# Reshaping a minibinder for a Paenibacillus HD domain protein

The binder covers a helical surface of an HD domain-containing protein from Paenibacillus, where hydrophobic patches alternate with polar and charged side chains. The binder has 67 residues and presents three helices to this surface. All structures and outcomes here reflect the view of a structure prediction model, not laboratory measurement.

Target sequence: MQMQLVLMHNEMNHLLERDSETYDHSVRVASMAKVMAYGLKLDSKQTFQLVNGCYLHDIGKLRIPLEILNKPSGLAPHEWDLMRLHPTVGADMLKEYDFIDQEIIDVVEFHHERWNGDGYCAGLKGQDIPVFARICSIIDAFDSMISSRTYHRGLSVNEAVDQLVLNAGTQFDKQYVHIFIQQLNLNE

Starting binder: DEERRERAIATAKRLSAEIEEIVRSGGKGEEERARALLEESARLLFEKTRAKDPAEFVSYMFGLELL

Computed backbone of the complex, before any changes:
């Protein structure tokens, strides 16, 4: 157990080395997942699963070539094909650790599935998407929208909330968009 | 700031090298050292988080009862 924990967190140390913005994003998404778990009244096991699934969701980016991962914008179609593998690659990486619950692996694997079935890598639709992956998808998108990066100004919180609402029922599970927005308001 | 970012990256690089050394040695008798490396990784996370209760948050991330 302890050595496997060291090895798993070493992967995240590599992510910090390689792409500190993605590491910082992962930490913020996990932090907001903790708040969401409180609002959902999840028990300690479910909270552990959601928070760690969110922390690890981008771990598969360690296998994406650096020149693609750090490209400022305008990925070519074949570069997008590689980028879209990170959920499946991340899930495969985590399957090597005995202590990691399937629920955590499911978040990593399915966090880019869309409620309407237009996502990747499996094209799961609606309730076929694991609940914690649906939640992670919302938080991930929110953090990505509000974060300023070298080549992009982030949206305001209100602008990002508007985008979550606009895409509720298509990209996102509307139920969990509603709950997430409630948590943002209560923690202001 | 840029200096703190650079220090965090340097710390992560050092931790990775030490962990790889333990793996090459087969890991026997390295339990105390492995725990120390885990605590340093937890400290990196602790410094990066904006969570309201950083110690509780890090405990969830590492499955540790000790932070």
């Amino acid at each position: 157990m302890q050595m496997q924990l060291v090895l798993m967190h070493n992967e995240m140390n590599h992510l910090l080395e390689r792409d500190s913005e993605t590491y910082d994003h992962s930490v913020r998404v996990a932090s907001m997942a903790k708040v969401m778990a409180y609002g959902l009244k999840l028990d300690s096991k479910q909270t552990f699963q959601l928070v760690n699934g969110c922390y690890l969701h981008d771990i598969g980016k360690l296998r994406i070539p650096l020149e693609i991962l750090n490209k400022p914008s305008g990925l070519a179609p074949h570069e997008w094909d590689l980028m879209r593998l990170h959920p499946t690659v991340g899930a495969d990486m985590l399957k090597e650790y005995d202590f990691i619950d399937q629920e955590i692996i499911d978040v990593v694997e399915f966090h880019h599935e869309r409620w309407n079935g237009d996502g990747y890598c499996a094209g799961l639709k609606g309730q076929d998407i694991p609940v914690f992956a649906r939640i992670c998808s919302i938080i991930d998108a929110f953090d990505s929208m509000i974060s300023s990066r070298t080549y992009h100004r982030g949206l305001s919180v209100n602008e990002a909330v508007d985008q979550l609402v606009l895409n509720a029922g298509t990209q996102f599970d509307k139920q969990y968009v509603h709950i997430f927005i409630q948590q943002l308001n209560l923690n202001e | 700031d840029e200096e703190r970012r650079e220090r965090a990256i340097a710390t992560a690089k050092r931790l990775s090298a030490e962990i790889e050394e333990i793996v090459r040695s087969g890991g026997k008798g390295e339990e105390e050292r492995a725990r120390a490396l885990l605590e340093e990784s937890a400290r990196l996370l602790f410094e990066k988080t904006r969570a309201k209760d950083p110690a509780e948050f890090v405990s969830y991330m590492f499955g540790l009862e000790l932070l």

Mutations always refer to the binder. Each variant is compared with the parent sequence, meaning the best design so far.

## The third helix and its neighbours

For binding to the target, the combination E20D, T49S, Y60A and M61L is predicted to be beneficial. The binder's Tyr60 lies against target Lys34, Thr47 and Phe48, whereas alanine keeps only Lys34. Next door, Leu61 gives up methionine's contact with target Ala30 but reaches His9, Val51 and Asn52 alongside Tyr55, and takes over the backbone hydrogen bond to Asn52. Shrinking one side chain may let its neighbour settle in. In helix 1, the binder's Asp20 adds a hydrogen bond to target Asn10, while loop residue Ser49 remains peripheral. All four mutations enter the parent sequence, with no way to divide the credit.

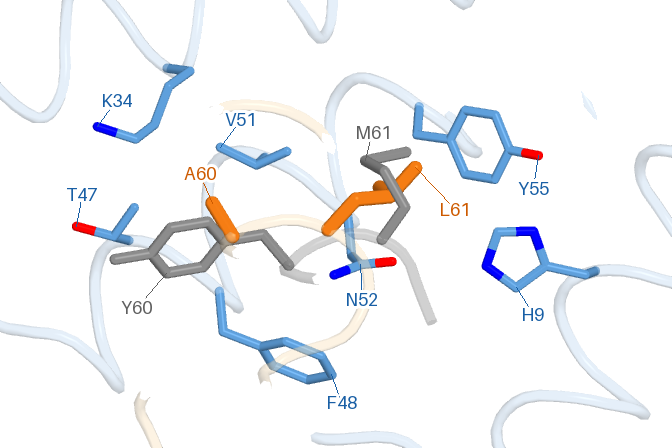
M61L and Y60A near target His9, Lys34, Phe48 and Tyr55, with old side chains gray, new ones orange and target residues blue. Each close-up shows one of several predicted models, with close polar atoms joined by dashes; a bond that most other predictions lack is treated as absent in the text.

Following E31R and R50Q, predicted binding is greatly reduced, and the model cannot place the binder reliably. The binder's Glu31 only grazes target Met1. Its loop residue Arg50 rests against target Arg28, so removing that like-charge pairing looks sensible on paper. The parent's contacts do not explain the loss.

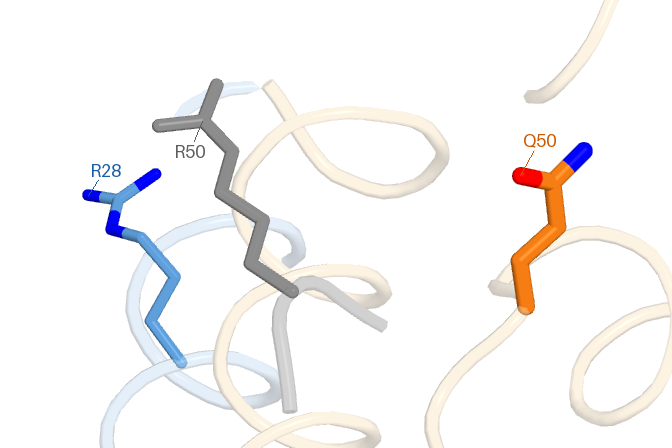
R50Q beside target Arg28, overlaid on the parent's pose.

When A12E, I19V, K52H and E65P are introduced into the parent sequence, modelled binding is much weakened, with no dependable docking. In helix 1, the binder's Ala12 fits against target Asn13 and Leu16, where glutamate may be too large, and valine shortens Ile19's reach toward target Val6. In the loops, proline cannot make Glu65's side-chain hydrogen bond, here to target Ser44, while Lys52 only brushes target Leu186 and Asn187.

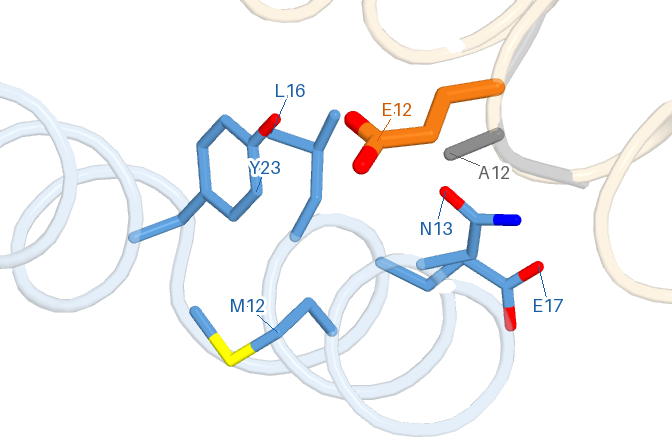
A12E near target Asn13, Leu16 and Glu17, overlaid on the parent's pose.

For binding, the set A12S, E31M, E56M and F62L is predicted to be strongly detrimental, leaving the pose uncertain. The binder's Glu31 and Glu56 make only marginal contacts, with target Met1 and Lys34 respectively. Likelier causes are the added polarity at binder position 12 and the loss of the Phe62 ring against target His9.

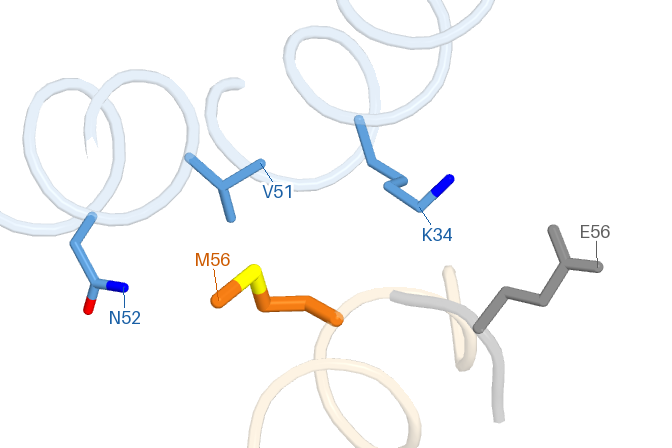
E56M near target Lys34, Val51 and Asn52, overlaid on the parent's pose.

## The second helix and the following loop

Following R35I and K52E, computed binding drops sharply and no trustworthy complex emerges. The binder's Arg35 has no steady target partner and Lys52 sits at the fringe, so contacts offer little explanation. Both mutations make the binder more negative, which might disfavor an acidic target or disturb the binder's own fold.

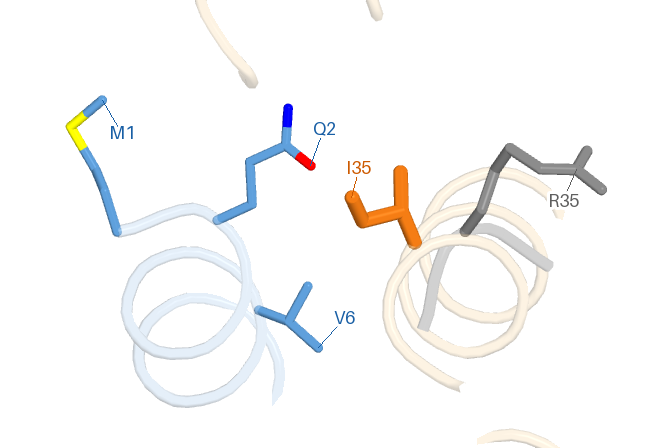
R35I near target Met1, Gln2 and Val6.

When L45Q and F62V are introduced, predicted binding is severely weakened, and the binder's placement becomes unclear. Its Leu45 lies against target Val27 and Tyr55, a largely nonpolar setting where glutamine's amide may lack partners. Valine also removes the flat ring that binder position 62 offers target His9.

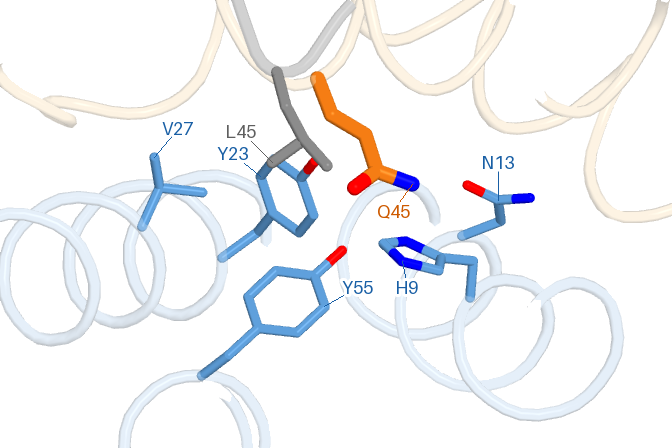
L45Q near target Tyr23, Val27 and Tyr55, overlaid on the parent's pose.

For binding, I19Q with K48Y is expected to be highly detrimental, and the model settles on no convincing arrangement. Glutamine puts a polar group where the binder's Ile19 meets target Val6 and Asn10. The binder's Lys48 lies along target Tyr23 and forms a salt bridge with Asp24, which uncharged tyrosine cannot reproduce.

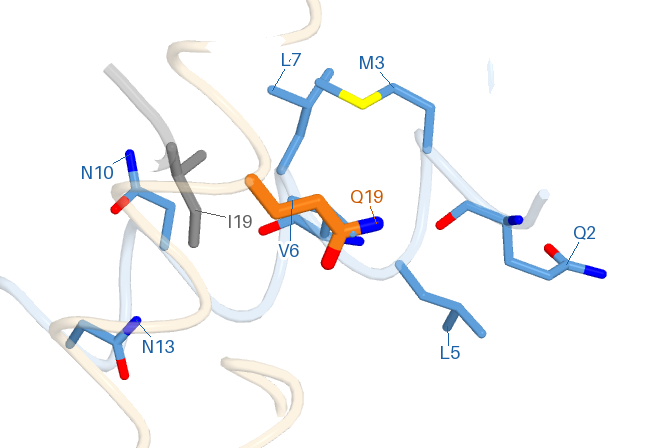
I19Q near target Val6, Leu7 and Asn10, overlaid on the parent's pose.

Following K52L and F62S, modelled binding falls steeply, without a reliable pose. Leucine strips the charge from a lightly engaged binder loop position. Serine leaves little to cover target His9, making the loss of binder Phe62 the more obvious suspect, although earlier variants that replace Lys52 also fare badly.

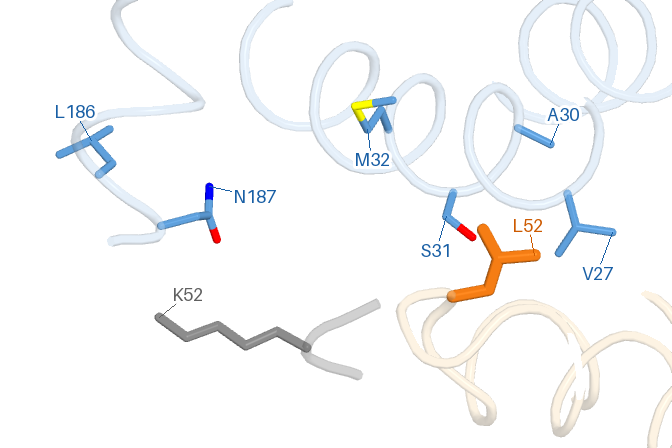
K52L near target Ser31, Leu186 and Asn187, overlaid on the parent's pose.

## Around target His9 and Tyr55

When S16G, L61I, F62I and G63A are introduced into the parent sequence, predicted binding is far weaker and the docking is unresolved. Glycine removes the hydroxyl of binder Ser16, which hydrogen-bonds to target Glu17, and may loosen helix 1. Isoleucines at binder positions 61 and 62 stay hydrophobic, but branch close to the backbone and may fit poorly around target His9. The binder's Gly63 only skims target Phe48.

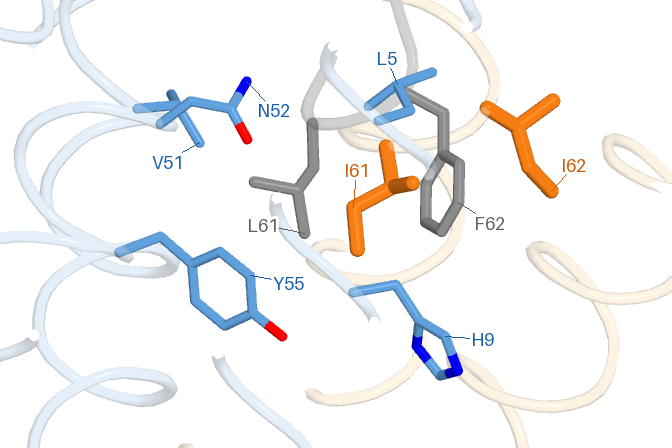
L61I and F62I near target Leu5, His9, Val51, Asn52 and Tyr55.

For binding, S49N with L61R is computed to be very detrimental, and no well-defined complex results. The binder's Ser49 makes slight contact with target Val27 and Ser31. Its Leu61, however, nestles among target His9, Val51, Asn52 and Tyr55, where a long, charged arginine is probably hard to accommodate.

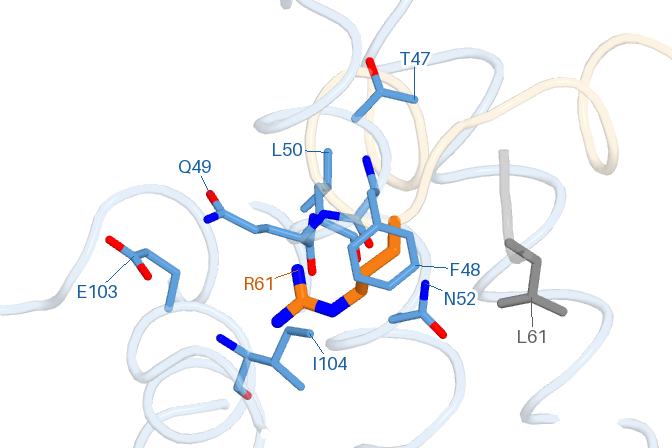
L61R near target Thr47, Phe48 and Asn52, overlaid on the parent's pose.

Following A34L and L45A, predicted binding is enhanced. Both sit in binder helix 2. Ala34 hardly reaches the target, whereas leucine rests against its hydrophobic Met3 and Val6. Ala45 gives up leucine's packing against target Val27 and Tyr55, while the binder's Lys48 now meets Val27. Bulk at position 45 is thus dispensable in this pairing, suggesting that any harm from the earlier glutamine comes from polarity. Both mutations join the parent sequence.

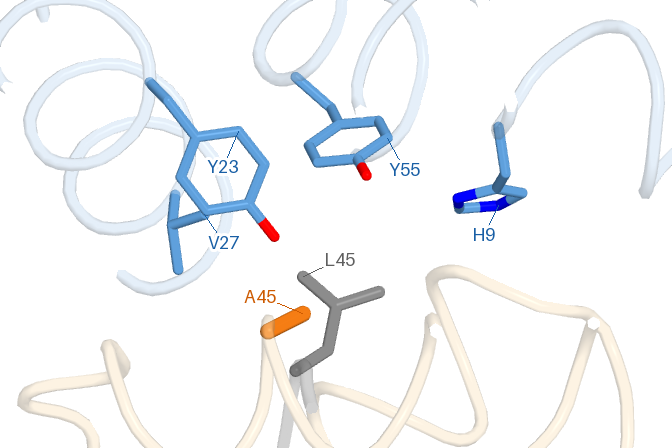
L45A near target His9, Tyr23, Val27 and Tyr55.

When G27Y and F62Y are introduced, modelled binding is weakened. The binder's loop residue Gly27 grazes target Met3, but tyrosine finds no steady partner there. Tyr62 still lies against target His9, although its binder neighbour Leu61 loses packing with target Asn52. A new hydrogen bond from binder Asp20 to target His14 does not compensate. Either the added hydroxyl at position 62 or the lost loop flexibility could be responsible.

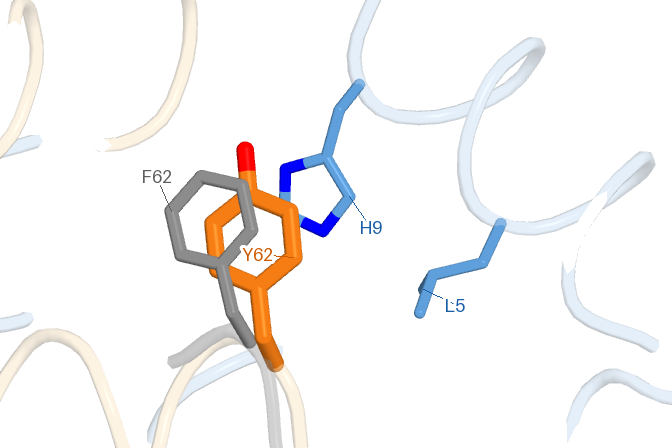
F62Y beside target Leu5 and His9.

## The charged edge and the target's N-terminal helix

For binding, the group R5K, I19T, K48V and S49D is predicted to be strongly detrimental. Lys5 lacks the hydrogen bond that the binder's arginine makes to target Ser20, and Thr19 loses target Val6. The binder's Val48 still touches target Tyr23, Asp24 and Val27 but cannot form the salt bridge. Its Asp49 gains a hydrogen bond to target Ser31, apparently too little to offset these losses.

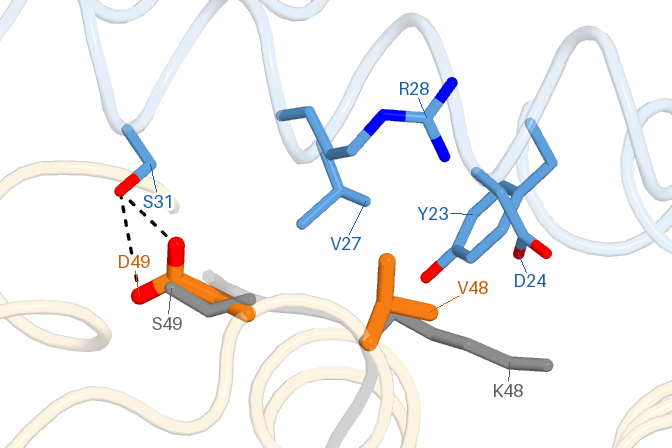
K48V and S49D near target Tyr23, Asp24, Val27, Arg28 and Ser31.

Following L34K and R50M, computed binding is greatly reduced. The binder's Lys34 retains target Met3 and Val6 and adds Gln2, but brings charge to a hydrophobic patch. Its Met50 still meets target Arg28, so relieving the like-charge pairing again accompanies a loss. Farther away, binder Phe57 loses target Val51, and binder Leu61 loses packing with target His9 and Asn52, suggesting that helix 3 sits less snugly.

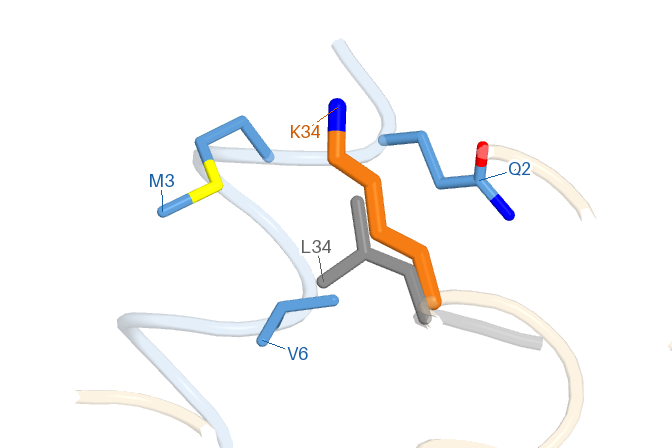
L34K beside target Gln2, Met3 and Val6.

When K48R and P54E are introduced into the parent sequence, predicted binding is improved. The binder's Arg48 keeps the contact with target Tyr23 and the salt bridge to Asp24, while binder Ser49 takes up packing against target Val27. Arginine's broad charged group may suit the aspartate better. Neither proline nor glutamate at binder position 54 steadily touches the target, so any contribution from the start of helix 3 is probably indirect. Both mutations are kept.

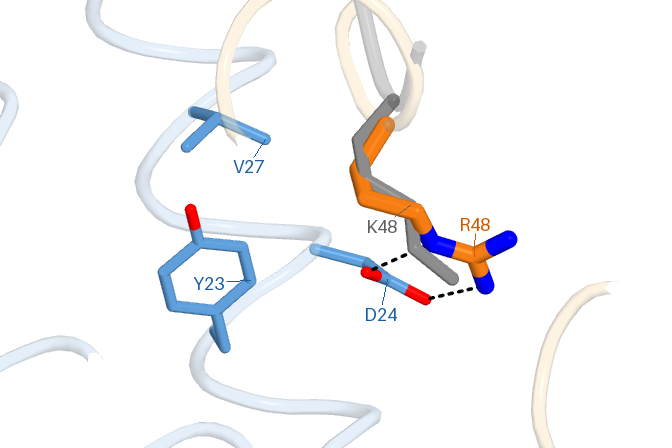
K48R beside target Tyr23, Asp24 and Val27.

## What this surface asks of a binder

The best design carries E20D, A34L, L45A, K48R, T49S, P54E, Y60A and M61L. It is predicted to bind far better than the starting binder, with a confidently modelled interface.

Final binder: DEERRERAIATAKRLSAEIDEIVRSGGKGEEERLRALLEESARLAFERSRAKDEAEFVSALFGLELL

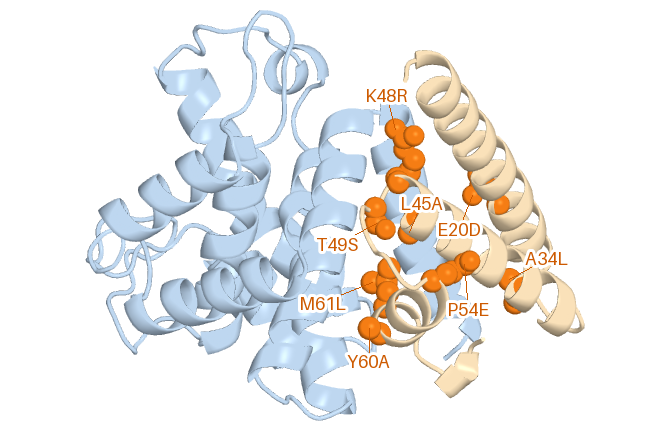
The final complex, with the target pale blue, the binder pale orange and side chains that differ from the start as orange spheres.

Because mutations come in groups, preferences at single positions remain inferences. The predictions favor hydrophobic binder residues Ile19, Leu34 and Leu38 over the target patch formed by Met3, Leu5 and Val6. They favor binder Leu61 among target His9, Val51, Asn52 and Tyr55, supported by binder Phe57 and Phe62, with small alanines at positions 12, 45 and 60. Polar anchors complete the interface: binder Arg48 pairs with target Asp24, binder Arg5 with target Ser20, and binder Ser16 with target Asn10 and Glu17.

The predictions disfavor polar or charged replacements at binder positions 12, 19, 34 and 61, loss of the positive charge at 48, and every tested substitute for Phe62. They also favor leaving the binder's Arg50 and Lys52 alone, even though their contacts look unpromising.